Side-chain changes in a minibinder against an archaeal OB domain

The target is an OB domain-containing protein from Candidatus Woesearchaeota archaeon.

Target sequence: MQKRTLIKDTKNSKEVALFGWVHELRDLANIKFIILRDFSGVIQCAIKKDSKAWDNFSTLTLESVIEIKGKVKDANVKSEEVTIKNFEIEVQEINLINKAENLPIQVVLKDKSIHQKLQPSV

Starting binder: MSKYSPEDLLLLFLTAFQRYIPKVTEEQVEFIKKLAKEVKKKYPDSDDAKEGYEAFKKLLKKWEKANQ

Predicted complex (target, then binder):
């Protein structure tokens, strides 16, 4: 299992596994973008049409918690949201880590009715 | 159980804490605090764990000011 890398540290590797929250989704005809956020930064992730992750994009929602595995590629990222402008991630895999109802703090912030089912002191 | 380490969970929770600081409750802060202390003990040689713990301390101070 590839070890998780913080977004700020992605330049230190050629292939990475990133854990984060979906900040933004852009669905274009021949390319799809995920703007992924963790506590250390925000990075653009690109899904090419021939990627096996192409169809996984439609299952994502804003604030989904996901793992992205992919290759670090040179880029000139124009998004104002990213903290990294000189490279992006070419997505190879997308894995759903958890939905809101399974992460205590995410669930509490979005839907108070779900919080009644969680142990606060876990 | 969880297939993600306590370190991974801390870093994900800090991302939410950072973004939603005015809405985080004292009970949630206590949960994150216990997790942060566990991670610091369990992963003493991890730079990510050290950075996460320092980030938690800064976020806690911001949270306390927002809840005055």
């Amino acid at each position: 299992m590839q070890k998780r890398t913080l977004i700020k540290d992605t330049k230190n590797s050629k292939e990475v596994a990133l854990f984060g929250w979906v900040h933004e989704l852009r669905d274009l005809a021949n390319i799809k973008f995920i703007i992924l956020r963790d506590f250390s930064g925000v990075i653009q992730c690109a899904i090419k049409k021939d990627s096996k992750a192409w169809d996984n994009f439609s299952t994502l929602t804003l604030e989904s918690v996901i793992e992205i595995k992919g290759k670090v590629k040179d880029a000139n990222v124009k998004s104002e949201e990213v903290t990294i402008k000189n490279f992006e991630i070419e997505v190879q895999e997308i894995n759903l880590i958890n939905k809101a109802e399974n992460l205590p703090i995410q669930v509490v912030l979005k839907d108070k009715s779900i919080h009644q089912k969680l142990q606060p002191s876990v | 159980m969880s297939k993600y380490s306590p370190e991974d969970l801390l870093l994900l929770f800090l991302t939410a804490f950072q973004r939603y600081i005015p809405k985080v409750t004292e009970e949630q802060v206590e949960f994150i605090k216990k997790l942060a202390k566990e991670v610091k003990k369990k992963y003493p040689d991890s730079d990510d764990a050290k950075e996460g713990y320092e980030a938690f301390k800064k976020l806690l101070k911001k949270w306390e000011k927002a809840n005055q």

All structures and binding changes here are computed predictions, not experimental observations.

Q: The first step is Ala55Gly, in binder helix 3, where alanine rests against target Phe39. Is it harmful or helpful to the complex?

A: Harmful, by prediction, and no reliable pose emerges. Glycine probably costs both a methyl contact and some helix stability. The starting binder remains the template, meaning the best design so far, on which each step builds.

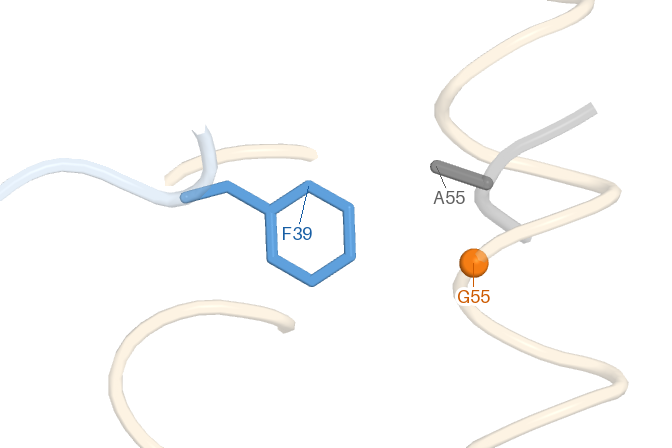
Ala55Gly beside target Phe39, with the old side chain gray, the new one orange and target residues blue. In every panel, a dashed line is a polar contact in that particular model; the discussion ignores those that don't recur across predictions.

Q: Binder Gly52, also in helix 3, only grazes target Phe39. Does Gly52Glu damage the interface?

A: Yes, predicted binding suffers badly, and the change is dropped. The binder cannot be placed with confidence; a long, charged side chain may fit poorly beside that aromatic ring.

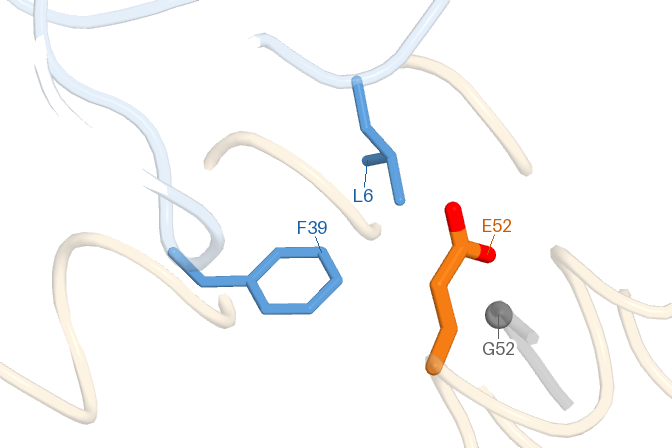
Gly52Glu with target Leu6 and Phe39.

Q: In binder helix 2, Gln28 lies against target Val108. Where does Gln28Leu stand relative to the template?

A: Ahead in predicted binding, so it becomes the template. The pose shifts, and leucine meets target Ile105 and Val107. Binder Lys23 and Thr25 gain hydrogen bonds to the backbone of target Leu109 and Gln106, respectively. A nonpolar side chain likely suits this largely hydrophobic loop.

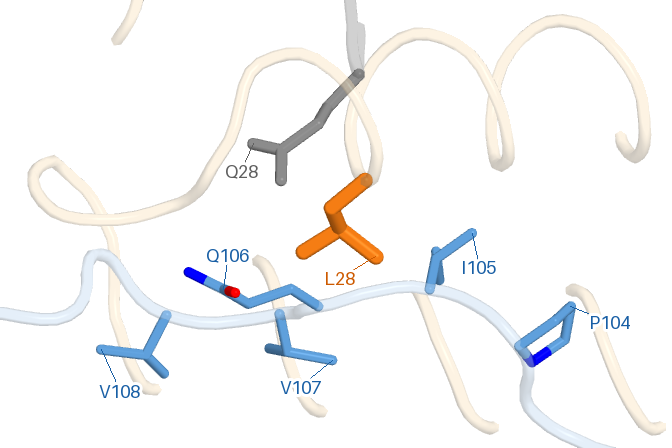
Gln28Leu with the target loop from Pro104 to Val108.

Q: One turn along, binder Phe31 touches target Ile105. Is Phe31His worth synthesizing for tighter binding?

A: Likely so: predicted binding improves, and the change is kept. Histidine touches the same residue, so the contacts do not explain the gain.

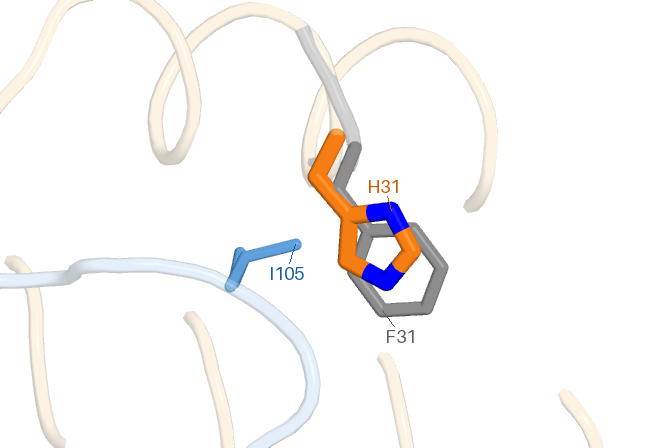
Phe31His beside target Ile105.

Q: Asp48, in binder helix 3, forms a salt bridge with target Arg4, touches target Leu6 and sits near the like charge of target Asp9. After Asp48Asn, how well does the binder bind?

A: Far less well, the prediction says, so aspartate stays. Asparagine keeps the Leu6 contact and hydrogen-bonds to the Arg4 backbone, but the salt bridge goes, as does one from binder Glu7 to Arg4. These losses probably outweigh a bridge gained between binder Arg19 and target Glu63.

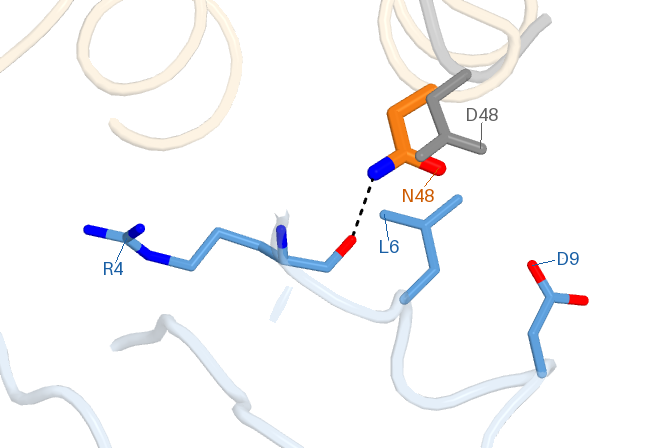
Asp48Asn with target Arg4, Leu6 and Asp9.

Q: In the template, Leu28 leans on target Val107, while Asp48 pairs with target Arg4. What does Leu28Gln/Asp48Asn do to affinity?

A: It sharply reduces predicted affinity, and neither change is kept. The binder shifts, its Gln28 only skims target Gln106 to Val108, and its residues 7 and 48 again lose their bridges to Arg4. Since Asp48Asn alone is very damaging, the share due to Leu28Gln is unclear.

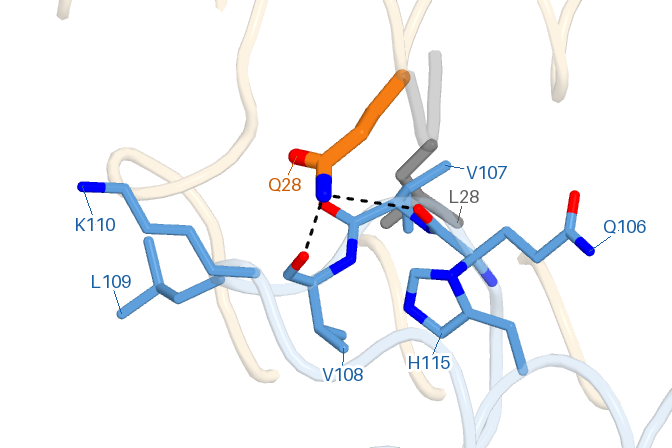
Leu28Gln near target Gln106, Val107 and Val108, with the old binder laid onto the new pose.

Q: Asp48Glu lengthens the binder's acid beside target Arg4 and Leu6 by one carbon. Is that harmful or helpful?

A: Harmful to modelled binding, so the template stands. Glutamate still touches Leu6 but pairs with target Lys3 instead of Arg4. Taken with the asparagine result, this suggests that both the charge and its placement matter.

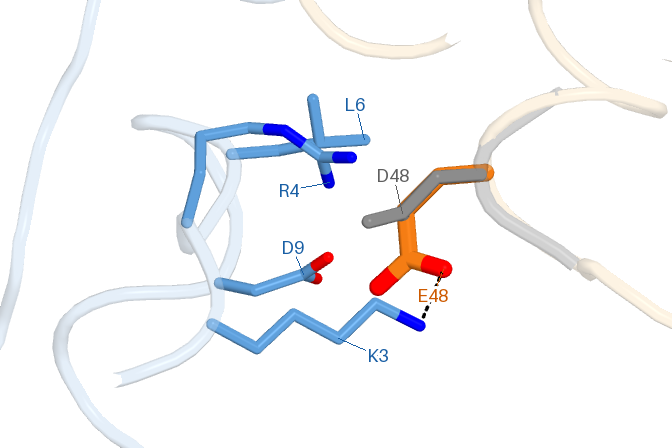
Asp48Glu with target Lys3, Arg4, Leu6 and Asp9.

Q: Leu14, in binder helix 1, sits against target Phe39. Would Leu14Phe damage the interface?

A: Yes, binding is expected to suffer greatly, and leucine stays. No dependable pose is found, perhaps because the larger, rigid ring crowds Phe39.

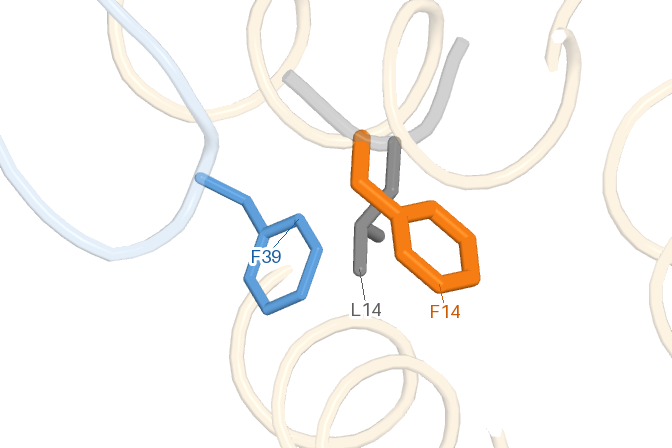
Leu14Phe beside target Phe39.

Q: Leu12, in binder helix 1, contacts target Phe19, Gly20 and Val65, and its backbone hydrogen-bonds to target Trp21. Where does Leu12Ile stand against the template?

A: Ahead, as computed, and it is carried forward. Isoleucine keeps the hydrogen bond and the Val65 contact, and packs against Trp21 in place of Phe19 and Gly20. Branching nearer the backbone may fit this strand surface better.

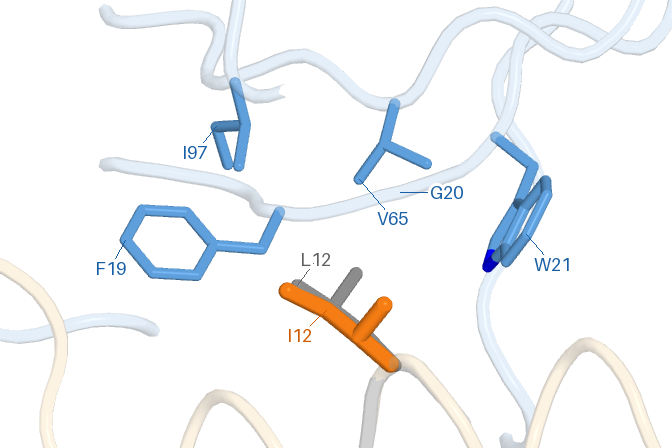
Leu12Ile with target Phe19, Gly20, Trp21 and Val65.

Q: Thr15, in binder helix 1, nestles among target Trp21, Arg37, Asp38 and Phe39, hydrogen-bonding to the Phe39 backbone. Is Thr15Ile worth making if the goal is tighter binding?

A: No, it is predicted to bind far worse and is discarded. Its pose is uncertain. Isoleucine replaces the hydroxyl with a bulkier nonpolar group, which probably crowds the site as well as removing the hydrogen bond.

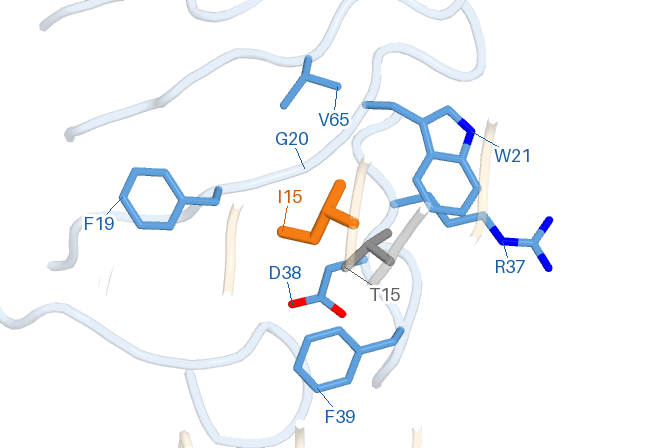
Thr15Ile with target Trp21, Arg37, Asp38 and Phe39.

Q: Pro6, early in binder helix 1, makes no lasting contact with the target. How well does the binder bind after Pro6Leu?

A: Much less well in the prediction, so proline stays. There is no trustworthy pose, and contacts offer no explanation. Proline may help define the start of the helix.

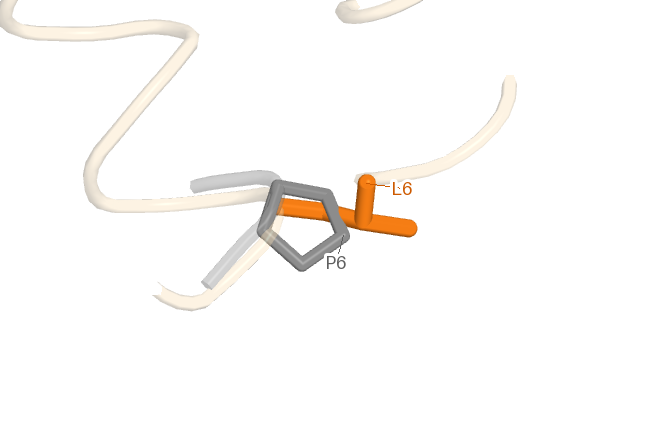
Pro6Leu, with no target residue close enough to draw.

Q: In binder helix 3, Gly52 brushes target Phe39, and Asn67 has no steady partner on the target. What does Gly52Ala/Asn67Gln do to affinity?

A: It raises predicted affinity, and both changes join the template. Ala52 packs against Phe39, binder Leu11 gains contact with target Arg4, and Gln67 remains unengaged. A methyl group plausibly fills a space unsuited to glutamate, though neither change is tested alone, so the credit cannot be assigned.

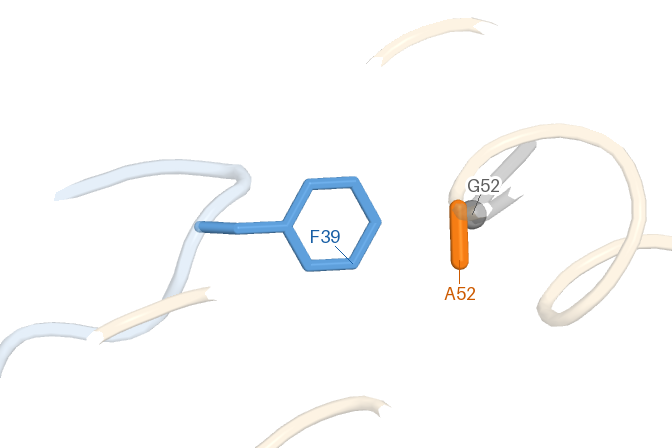
Gly52Ala beside target Phe39.

Q: Gln18, in binder helix 1, touches target Phe39 and hydrogen-bonds to its backbone. Does Gln18His harm or help the complex?

A: It is predicted to harm it severely, and is set aside. Histidine touches target Trp21 and Phe39 but lacks that hydrogen bond. The pose moves, and binder Ile12 loses its hold on Trp21. The flexible amide likely helps keep the helix in register.

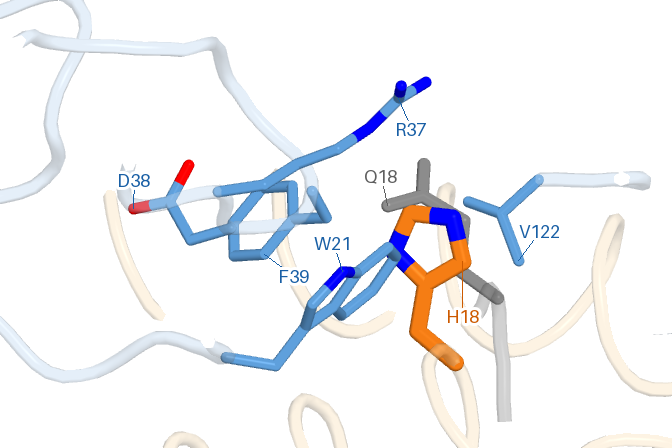
Gln18His with target Trp21, Arg37, Asp38 and Phe39.

Q: Val24, in the loop after binder helix 1, lightly touches target Val107, Val108 and Leu109. Does Val24Ile damage the interface?

A: Yes, modelled binding falls steeply, and valine stays. Isoleucine rests on Leu109, but the binder shifts: despite new contacts elsewhere, its Phe13, Leu14 and Tyr20 part from target Ile105, Phe39 and Val108, respectively. The extra bulk may push it out of place.

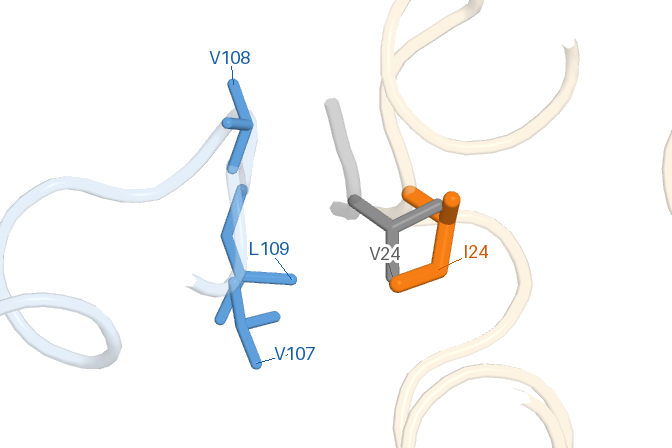
Val24Ile with target Val107, Val108 and Leu109.

Q: Val24Met puts a longer, unbranched side chain where the binder's valine skims that same target loop. Where does this variant stand?

A: Far behind the template in predicted binding, so it is dropped. No convincing pose appears. As with isoleucine, there may be too little room for more than valine.

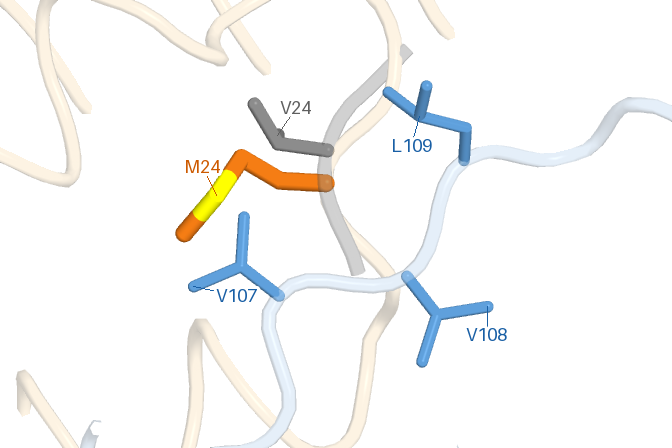
Val24Met with target Val107, Val108 and Leu109.

Q: Tyr4, in the binder's opening loop, lies on target Phe19 and Ile97. Is Tyr4Met worth synthesizing for a tighter complex?

A: No, it is expected to bind worse, and tyrosine stays. Methionine touches both residues, and contacts are even added elsewhere, so they do not account for the loss. A flat ring may simply fit better.

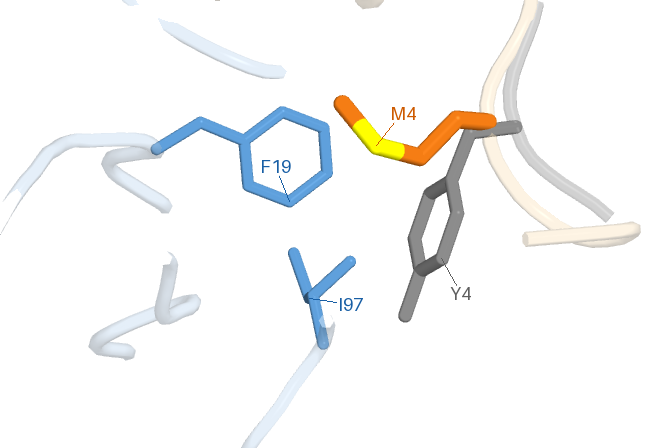
Tyr4Met with target Phe19 and Ile97.

The best design overall carries Leu12Ile/Gln28Leu/Phe31His/Gly52Ala/Asn67Gln. It is predicted to bind far better than the starting binder, with a confidently modelled interface.

Final binder: MSKYSPEDLLLIFLTAFQRYIPKVTEELVEHIKKLAKEVKKKYPDSDDAKEAYEAFKKLLKKWEKAQQ

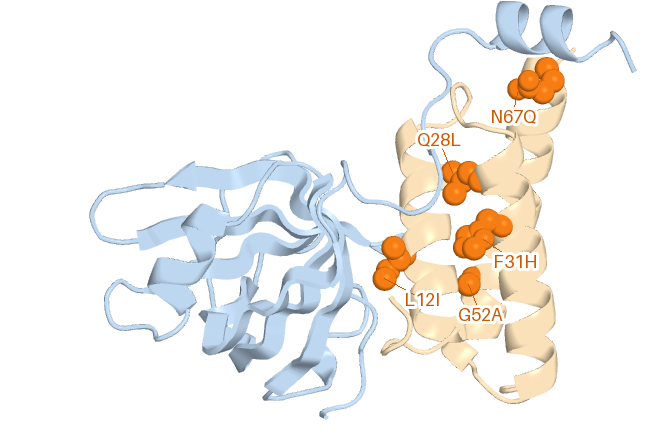
The final complex, with the target pale blue, the binder pale orange and side chains that differ from the start as orange spheres.

The predictions favor a close fit around target Phe39, from binder Leu14 and the small Ala52 and Ala55, with binder Thr15 and Gln18 hydrogen-bonding to its backbone. On the target's strands, they favor binder Ile12 against Trp21 and Val65, and the aromatic binder Tyr4 against Phe19 and Ile97. Target Arg4 is met by acids at binder positions 7, 8 and 48, with aspartate preferred at 48. Along the target loop from Ile105 to Leu109, they favor binder Leu28 and His31, supported by backbone pairing from binder Lys23 and Thr25.

On the binder, the predictions argue against added bulk at 14 or 24, glutamate at 52, glycine at 55, leucine in place of Pro6, neutralizing or lengthening Asp48, and giving up the hydrogen bonds at 15 and 18.